A binder at this site on UMP kinase from an unclassified Massilia has to cover a surface made largely of loops, where exposed backbone, charges and hydrophobic side chains lie side by side. Polar groups that lose their water need new partners, while nonpolar ones need a close fit.

Target sequence: MTTVIKIGGSLIPGHIAPLCRALKAAPPQRKLVLLAGGGEIVDVIRGYRRALGLDNDTTYAMALLALDQHAFLLCALGAFPLVRSLREAGASADPLSVLAPAADMLAAAPGEGVDIDRATSDSVAALIAAKLGADLVVLTDVDGIYSGDPKTYPDAALLDRVDAGTLLQATSLDAEAAATIRRYRIKTAVLNGMQPERLLAYLAGRTTRGTEIIF

Starting three-helix minibinder: DEEEKKKDKKAEKEYYKEQAKAQEDFVKNGNGSPEGRKKFFRKIQKLLRKLLKAISKKNKEVRKEIKRQIKYAGVMIEELEEEEEEEKAEQ

Co-folded model of the target and the binder:
């Protein structure tokens, strides 16, 4: 069974070295495909969009290329093998690989592009997991999905389990990603990637702090 | 003003506890049908309207956000009504 691990852009660059070290030291018992978020590179692209009036197809392509750039970074830090297509990711015998998604995602369908002002790379990760028939883990900089944004509302509660169809806005997972997870029934967890042991515990089937999305 | 902020924060705290409980209850007892999810969003709107009444009218940014969330839940209800119509048409 394959698991796509999306490394949230807020974890890049400051938190990815410990995560890579943890994955190297405790080899996974299942096939992993790492996918990096866009981080600050996508923020720059959003600025270009506003300044130059760029259309969604252009900015989506640029955002996908930003994910590719961060894939090279992960490969360098973890000495992980790179895969450059969904077919290659699926066929790889490596227990852990990093996906550079741009070529395949751009080739799939021009009108299927995600609006980078309304959605995050979580939507891209959910689509990739669906195409691979994989489970999904979203790594973020908070403990999971809360009842409100915990950075704004300190009294927001962490949701141990949440239905994909009842997610509210302004959480750690955007509405478009949630819709894709629901549509394809992707087994999904949201975990704090600044605590790499939580990912390792989850992958080992142990209880850890975080959110499981259900249907 | 300090008293109003404390009152507003208390009301917000109560809402986020109630909302988390509604999510937890839905996971335990709800179903994933459009009808069940519409019921959930109607409950969220009721909780948000209660919060809006409790929040100081001087706290314009929080009130604007609450109204936005009420509107979002309404959009979700409309989308779920469309799903029900499509399911019936396919039968």
């Amino acid at each position: 069974m394959t698991t796509v691990i999306k490394i949230g852009g807020s974890l890049i660059p400051g938190h990815i070295a410990p995560l890579c070290r943890a994955l190297k030291a405790a080899p996974p018992q299942r096939k992993l495909v790492l996918l990096a978020g866009g981080g600050e590179i996508v923020d720059v692209i959003r600025g270009y969009r506003r300044a130059l009036g760029l259309d969604n197809d252009t900015t989506y392509a640029m955002a996908l290329l930003a994910l590719d750039q961060h894939a090279f970074l992960l490969c360098a830090l973890g000495a992980f093998p790179l895969v450059r297509s969904l077919r290659e990711a699926g066929a790889s015998a490596d227990p852990l690989s990093v996906l550079a998604p741009a070529a395949d995602m751009l080739a799939a369908a021009p009108g299927e592009g995600v609006d980078i002002d309304r959605a995050t790379s979580d939507s891209v990760a959910a689509l990739i997991a669906a195409k691979l028939g994989a489970d999904l883990v979203v790594l973020t900089d908070v403990d999971g999905i809360y009842s409100g944004d915990p950075k704004t509302y300190p009294d927001a509660a962490l949701l141990d389990r949440v239905d994909a169809g009842t997610l509210l806005q302004a959480t750690s997972l955007d509405a478009e990603a949630a819709a894709t997870i629901r549509r394809y029934r992707i087994k999904t967890a949201v975990l704090n990637g600044m605590q790499p042991e939580r990912l390792l515990a989850y992958l080992a089937g142990r209880t850890t702090r975080g959110t499981e999305i259900i249907f | 003003d300090e008293e109003e902020k404390k009152k507003d924060k208390k009301a917000e705290k109560e809402y986020y506890k109630e909302q988390a409980k509604a999510q937890e209850d839905f996971v335990k007892n709800g179903n994933g049908s459009p009808e069940g999810r519409k019921k959930f969003f109607r409950k969220i709107q009721k909780l948000l309207r209660k919060l809006l009444k409790a929040i100081s009218k001087k706290n314009k940014e929080v009130r604007k956000e609450i109204k936005r969330q009420i509107k979002y839940a309404g959009v979700m209800i409309e989308e779920l009504e469309e799903e029900e119509e499509e399911e019936k048409a396919e039968q």

All structures and effects here are computed rather than measured, with each outcome reflecting how a predicted interface is rated. Residues numbered up to 91 belong to the binder, and higher numbers to the target. The starting design serves as the current lead until a variant improves on it.

The first variant changes helix 1: Gln19 to His, Ala20 to Gly, Phe26 to Trp and Val27 to Arg. Gln19 hydrogen-bonds to the target's Ser147 backbone, Ala20 grazes Leu159, Phe26 covers Asp163 and Thr166, and Val27 meets Arg161, Val162 and Ile214. Predicted affinity is severely compromised. No reliable pose emerges, though repulsion between Arg27 and Arg161 may contribute.

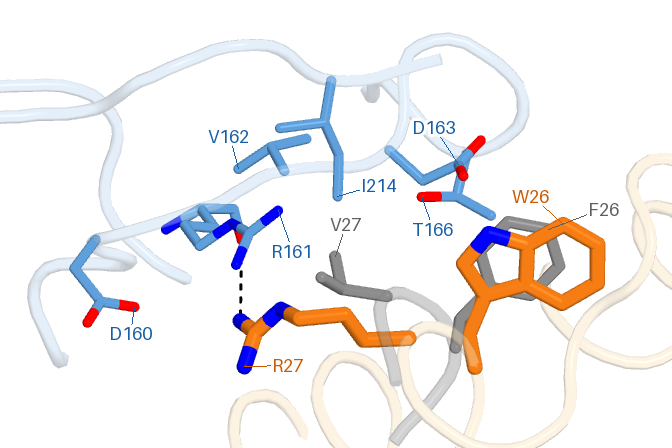
Val27 to Arg and Phe26 to Trp near Arg161 and Asp163, with old side chains gray, new ones orange and target residues blue. In every panel, a dashed line is a polar contact in that particular model; the text goes by what most predictions agree on, which may be fewer bonds.

Tyr15 to Arg, Gln23 to Asn and Tyr72 to Asp come next. Tyr15 skims Leu168, Gln23 hydrogen-bonds to Thr166's backbone and side chain, and Tyr72 on helix 3 covers Leu168 and Gln169. Once these mutations are made, the modelled interaction is badly undermined. The binder's placement is uncertain; Asn may fall short of Thr166, and Asp probably suits leucine poorly.

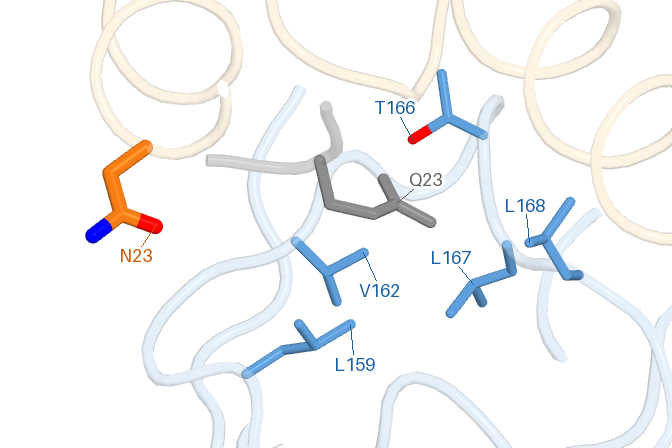
Gln23 to Asn, overlaid on the earlier pose, near target Leu159 and Thr166.

Val27 to Ala accompanies Phe40 to Tyr, Phe41 to Trp and Ile44 to Val. The latter three, on helix 2, together cover Thr166 and Leu168. Next to the current lead, this variant is predicted to bind far worse. It has no dependable pose, perhaps because the hydrophobic cluster tolerates reshaping poorly.

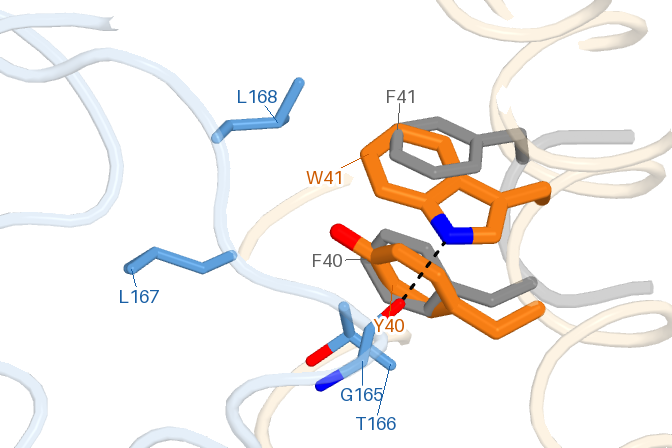
Phe41 to Trp and Phe40 to Tyr near target Thr166 and Leu168.

Gly32 to Ser and Ser56 to Thr alter loop residues without steady target contacts, while Arg68 to Lys replaces a helix 3 residue hydrogen-bonded to Gln169. This variant is a stronger predicted binder and becomes the current lead. Ser32 only brushes Asp163, Lys68 only brushes Gln169 and Thr56 stays clear, so contacts do not explain the gain.

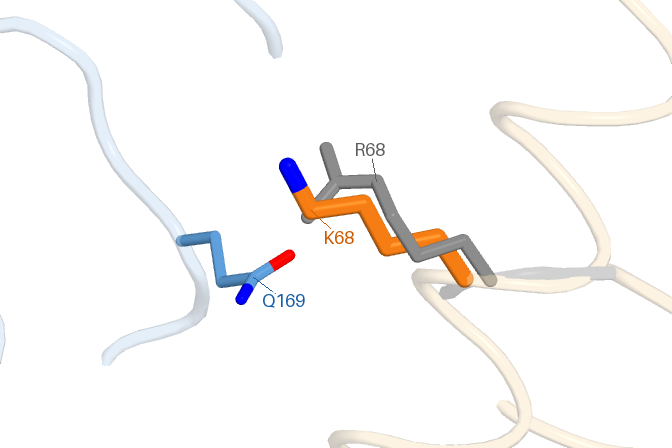
Arg68 to Lys beside target Gln169.

Lys9 to Tyr, Glu12 to Gln and Glu24 to Gln lie along helix 1. Of the originals, only Glu12 steadily touches the target, at Tyr153. The combination seems not to matter for predicted binding and is not kept, although Tyr9 now leans on Tyr153 and Gln12 hydrogen-bonds to it. Tyr16's lost contact with Ala156 may offset these additions.

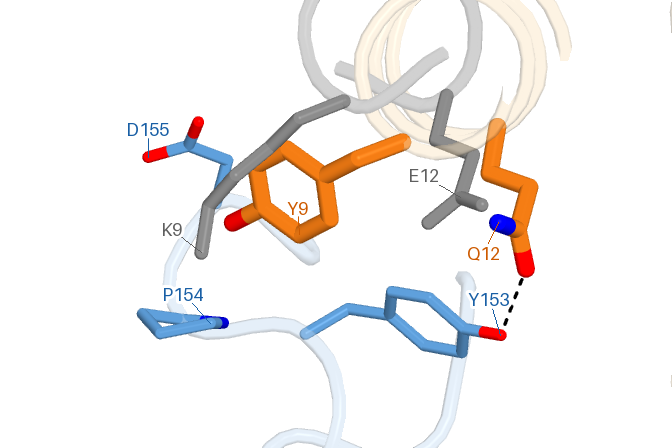
Glu12 to Gln and Lys9 to Tyr near target Tyr153.

Val27 to Ile, Arg37 to Trp, Phe41 to His and Tyr72 to Val span all three helices. Arg37 forms a salt bridge with Asp163, Val27 meets Ile214, and both aromatics touch Leu168. If tested, this variant is expected to finish far behind the current lead. Its pose is unresolved, plausibly because charge pairing and hydrophobic cover are removed together.

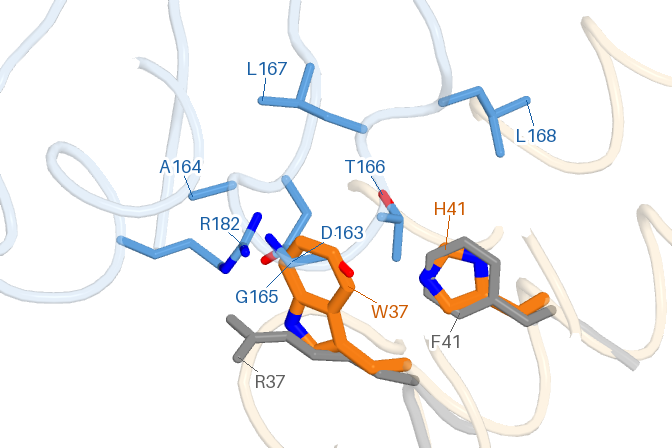
Arg37 to Trp and Phe41 to His, overlaid on the earlier pose, near target Asp163 and Leu168.

Glu12 to Phe, Phe26 to Leu and Tyr72 to Pro replace residues resting on Tyr153, Asp163 and Leu168, respectively. Computed affinity is heavily compromised. Phe12 and Leu26 keep their partners, but Pro72 hardly reaches Leu168, and Gln23's hydrogen bond to the target backbone moves from Thr166 to Asp163. Proline may distort helix 3 and shift the binder.

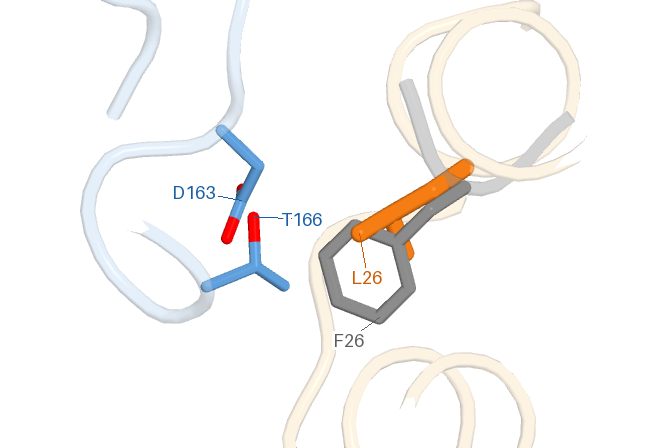
Phe26 to Leu beside target Asp163 and Thr166.

Gln19 to Ala, Phe40 to Tyr, Lys68 to Asn and Tyr72 to Val affect contacts with Ser147, Thr166, Gln169 and Leu168, respectively. With these in place, the predicted interaction is greatly undermined. Tyr40 and Val72 still reach the target, but Ala19 and Asn68 do not, and Gln23 loses the Thr166 backbone. Losing hydrogen bonds to both loop segments is a likely cost.

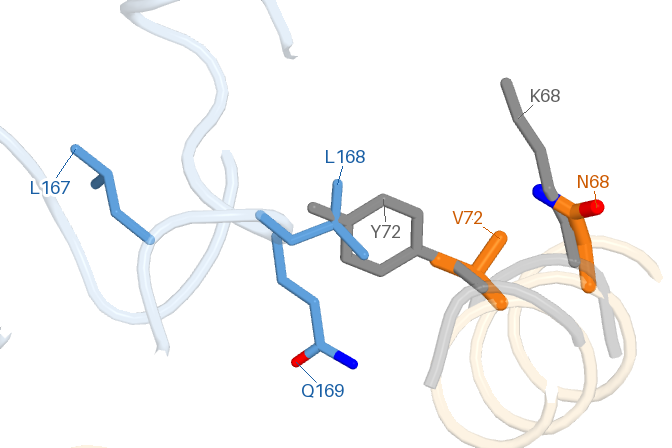
Tyr72 to Val and Lys68 to Asn near target Leu168 and Gln169.

Tyr16 to Trp comes with Val27 to Asn and Met76 to Tyr. Tyr16 hydrogen-bonds through its backbone to Ser147 and lies against Gly148, Tyr153 and Ala156; Val27 meets Ile214, and Met76 grazes Arg182. Beside the current lead, this variant is modelled to bind much worse. Without a trustworthy pose, crowding at 16 and polarity at 27 are only possible causes.

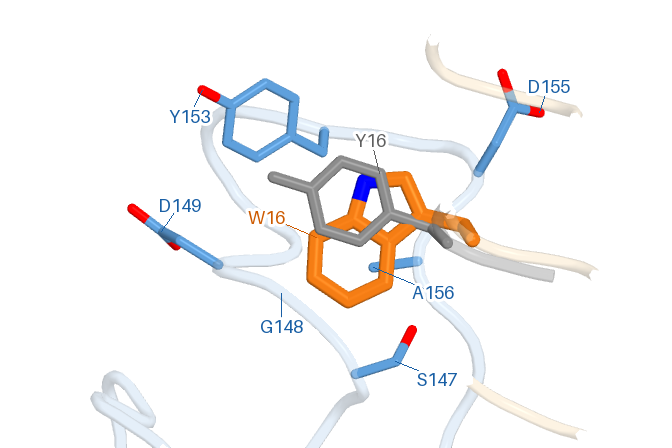
Tyr16 to Trp, overlaid on the earlier pose, near target Ser147 and Tyr153.

Tyr16 to Met, Gln19 to Ser and Glu65 to Ile change both hydrogen-bond partners of Ser147 and a residue skimming Tyr153. The result is a much weaker predicted binder. Met16 still contacts the loop, but the bonds to Ser147 disappear, as do Gln23's to Thr166. Serine is probably too short to replace Gln19.

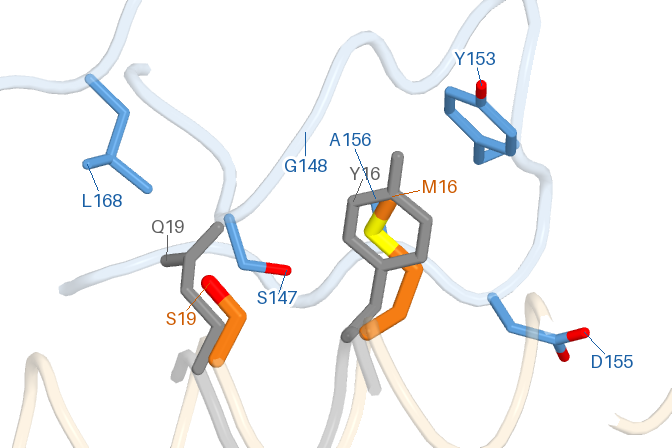
Tyr16 to Met and Gln19 to Ser near target Ser147 and Tyr153.

Val27 to Thr, Phe41 to Leu, Glu65 to Leu and Tyr72 to Val alter neighbors of Ile214 and Tyr153 along with the aromatics on Leu168. The set seems to hurt predicted binding badly. No convincing pose is found; smaller aliphatic side chains may leave Leu168 poorly covered.

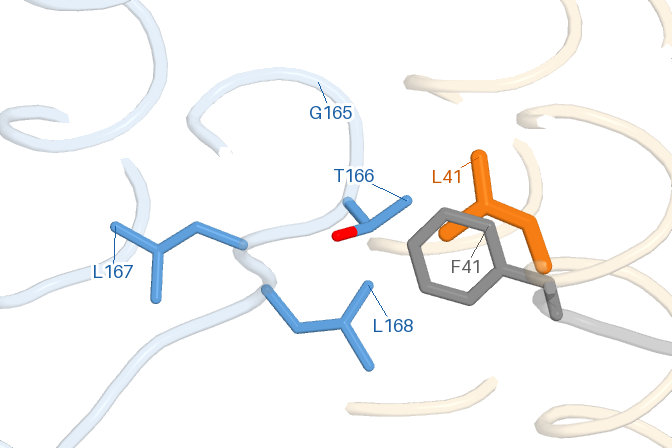
Phe41 to Leu near target Thr166 and Leu168.

Glu12 to Arg, Phe40 to Met and Gln69 to Asn replace residues touching Tyr153, Thr166 and, faintly, Gln169. In a test, this variant would be expected to trail the current lead widely. All three retain their partners, and Phe41's loss of Gly165 comes with gains elsewhere, leaving the drop largely unexplained.

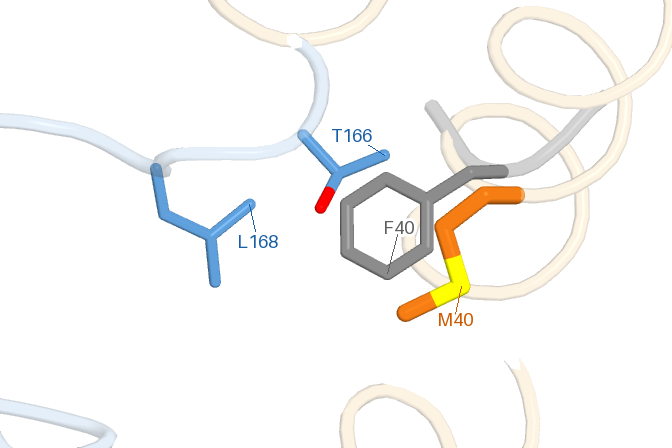
Phe40 to Met near target Thr166 and Leu168.

Lys9 to Tyr, Tyr16 to Asn, Ala20 to Gly and Phe26 to His all sit on helix 1. Lys9 has no steady partner, Tyr16 and Ala20 adjoin Ser147, and Phe26 covers Asp163. Predicted affinity is improved, and all four mutations enter the current lead. Tyr9 hydrogen-bonds to the Thr152 backbone and His26 to Asp163, while Asn16 keeps the backbone bond to Ser147. Nearby, Glu12 gains a hydrogen bond to Tyr153 and Lys13 a salt bridge with Asp155. Better polar pairing probably helps, though no single mutation can be credited.

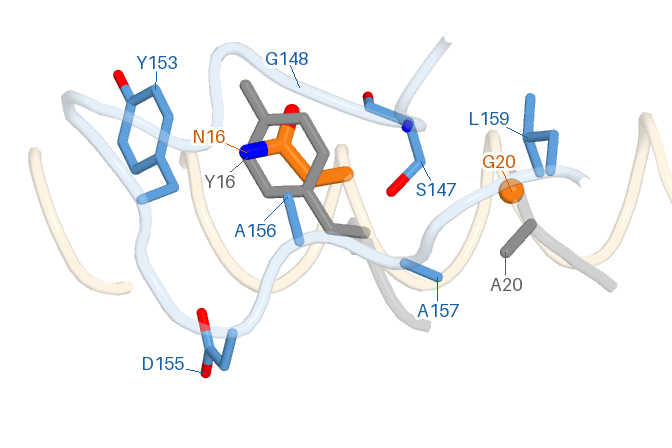
Tyr16 to Asn and Ala20 to Gly near target Ser147 and Leu159.

Tyr9 to Ala, Asn16 to Ser, Glu65 to Ser and Tyr72 to Glu follow. Glu65 now lacks steady contact, while the others engage Thr152, Ser147 and Leu168. Once they are mutated, the computed interaction is sharply undermined. The replacements touch the target faintly at most, suggesting that shorter side chains surrender both packing and hydrogen bonds.

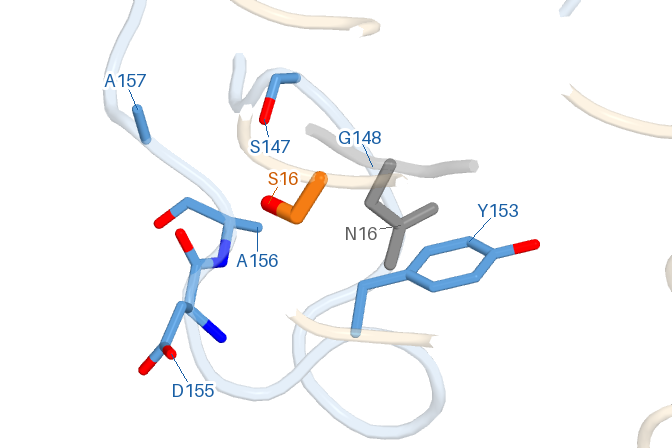
Asn16 to Ser near target Ser147 and Gly148.

Tyr9 to Trp, Glu12 to Tyr and Lys13 to Leu exchange the polar partners of Thr152, Tyr153 and Asp155. Next to the current lead, this variant is predicted to bind worse. All three settle against Tyr153, but packing apparently cannot repay the lost hydrogen bonds and salt bridge.

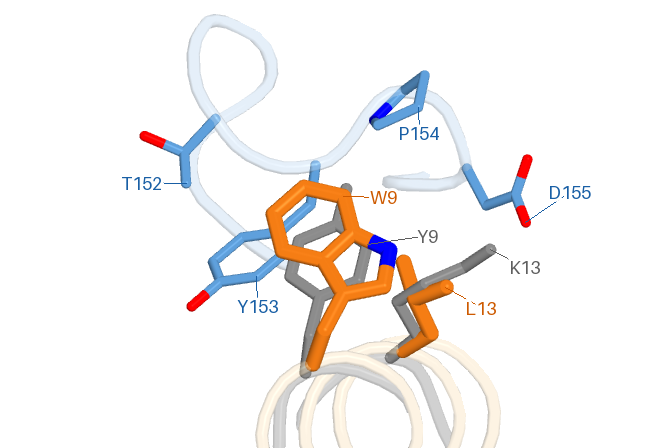
Tyr9 to Trp and Lys13 to Leu near target Tyr153 and Asp155.

Tyr15 to Met, Asn16 to Thr, Gln23 to His and Val27 to Trp change residues facing Leu168, Ser147, Thr166 and Ile214, respectively. This is a far weaker binder in the prediction. Thr16 retains its backbone bond and Trp27 its partners, but His23 meets Thr166 without hydrogen bonding, and Gln19 loses Ser147 and Leu168. The bulkier residues may displace helix 1.

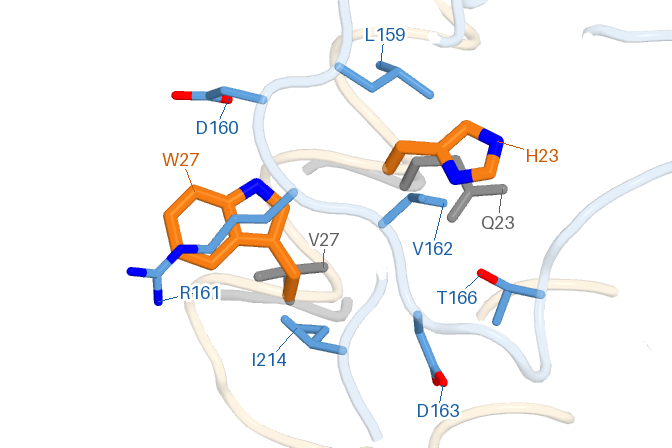
Gln23 to His and Val27 to Trp near target Thr166 and Ile214.

Lys13 to Tyr, Val27 to Trp, Lys68 to His and Tyr72 to Met alter contacts with Asp155, Ile214, Gln169 and Leu168, respectively. Together they seem to hurt modelled binding greatly. Tyr13 trades the salt bridge for a hydrogen bond, Met72 scarcely reaches Leu168, and Gln23 loses the Thr166 backbone. Met76 gains contact with Leu168 and Arg182, apparently without compensating.

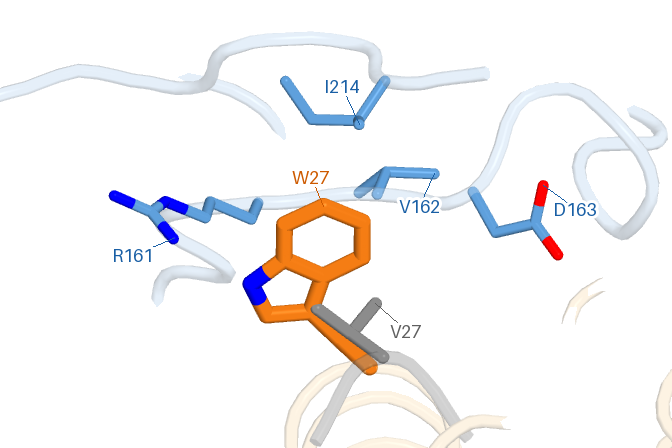
Val27 to Trp near target Arg161 and Ile214.

The best design overall carries Lys9 to Tyr, Tyr16 to Asn, Ala20 to Gly, Phe26 to His, Gly32 to Ser, Ser56 to Thr and Arg68 to Lys. It is predicted to bind better than the start, with a confidently modelled interface.

Final sequence: DEEEKKKDYKAEKEYNKEQGKAQEDHVKNGNSSPEGRKKFFRKIQKLLRKLLKAITKKNKEVRKEIKKQIKYAGVMIEELEEEEEEEKAEQ

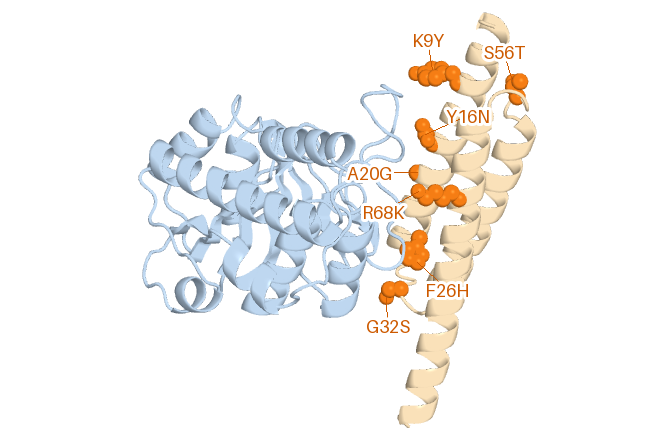
The final complex, with the target pale blue, the binder pale orange and mutated side chains as orange spheres.

The predictions favor a polar face on helix 1 beside a hydrophobic cluster. Gln19 and Gln23 supply long amides that reach Ser147 and Thr166, and Asn16 bonds to Ser147 through its backbone. Tyr9, Glu12 and His26 offer hydrogen bonds to Thr152, Tyr153 and Asp163, while positive Lys13 and Arg37 pair with Asp155 and Asp163. Compact Val27 fits against Arg161 and Ile214, and Phe40, Phe41, Ile44 and Tyr72 surround Leu168.

The predictions disfavor variants that shorten either glutamine, replace Val27, reshape the helix 2 cluster, remove the ring at 72 or trade polar partners for bulk. Because every variant combines mutations, these preferences are inferred from groups, and none is established for a single position.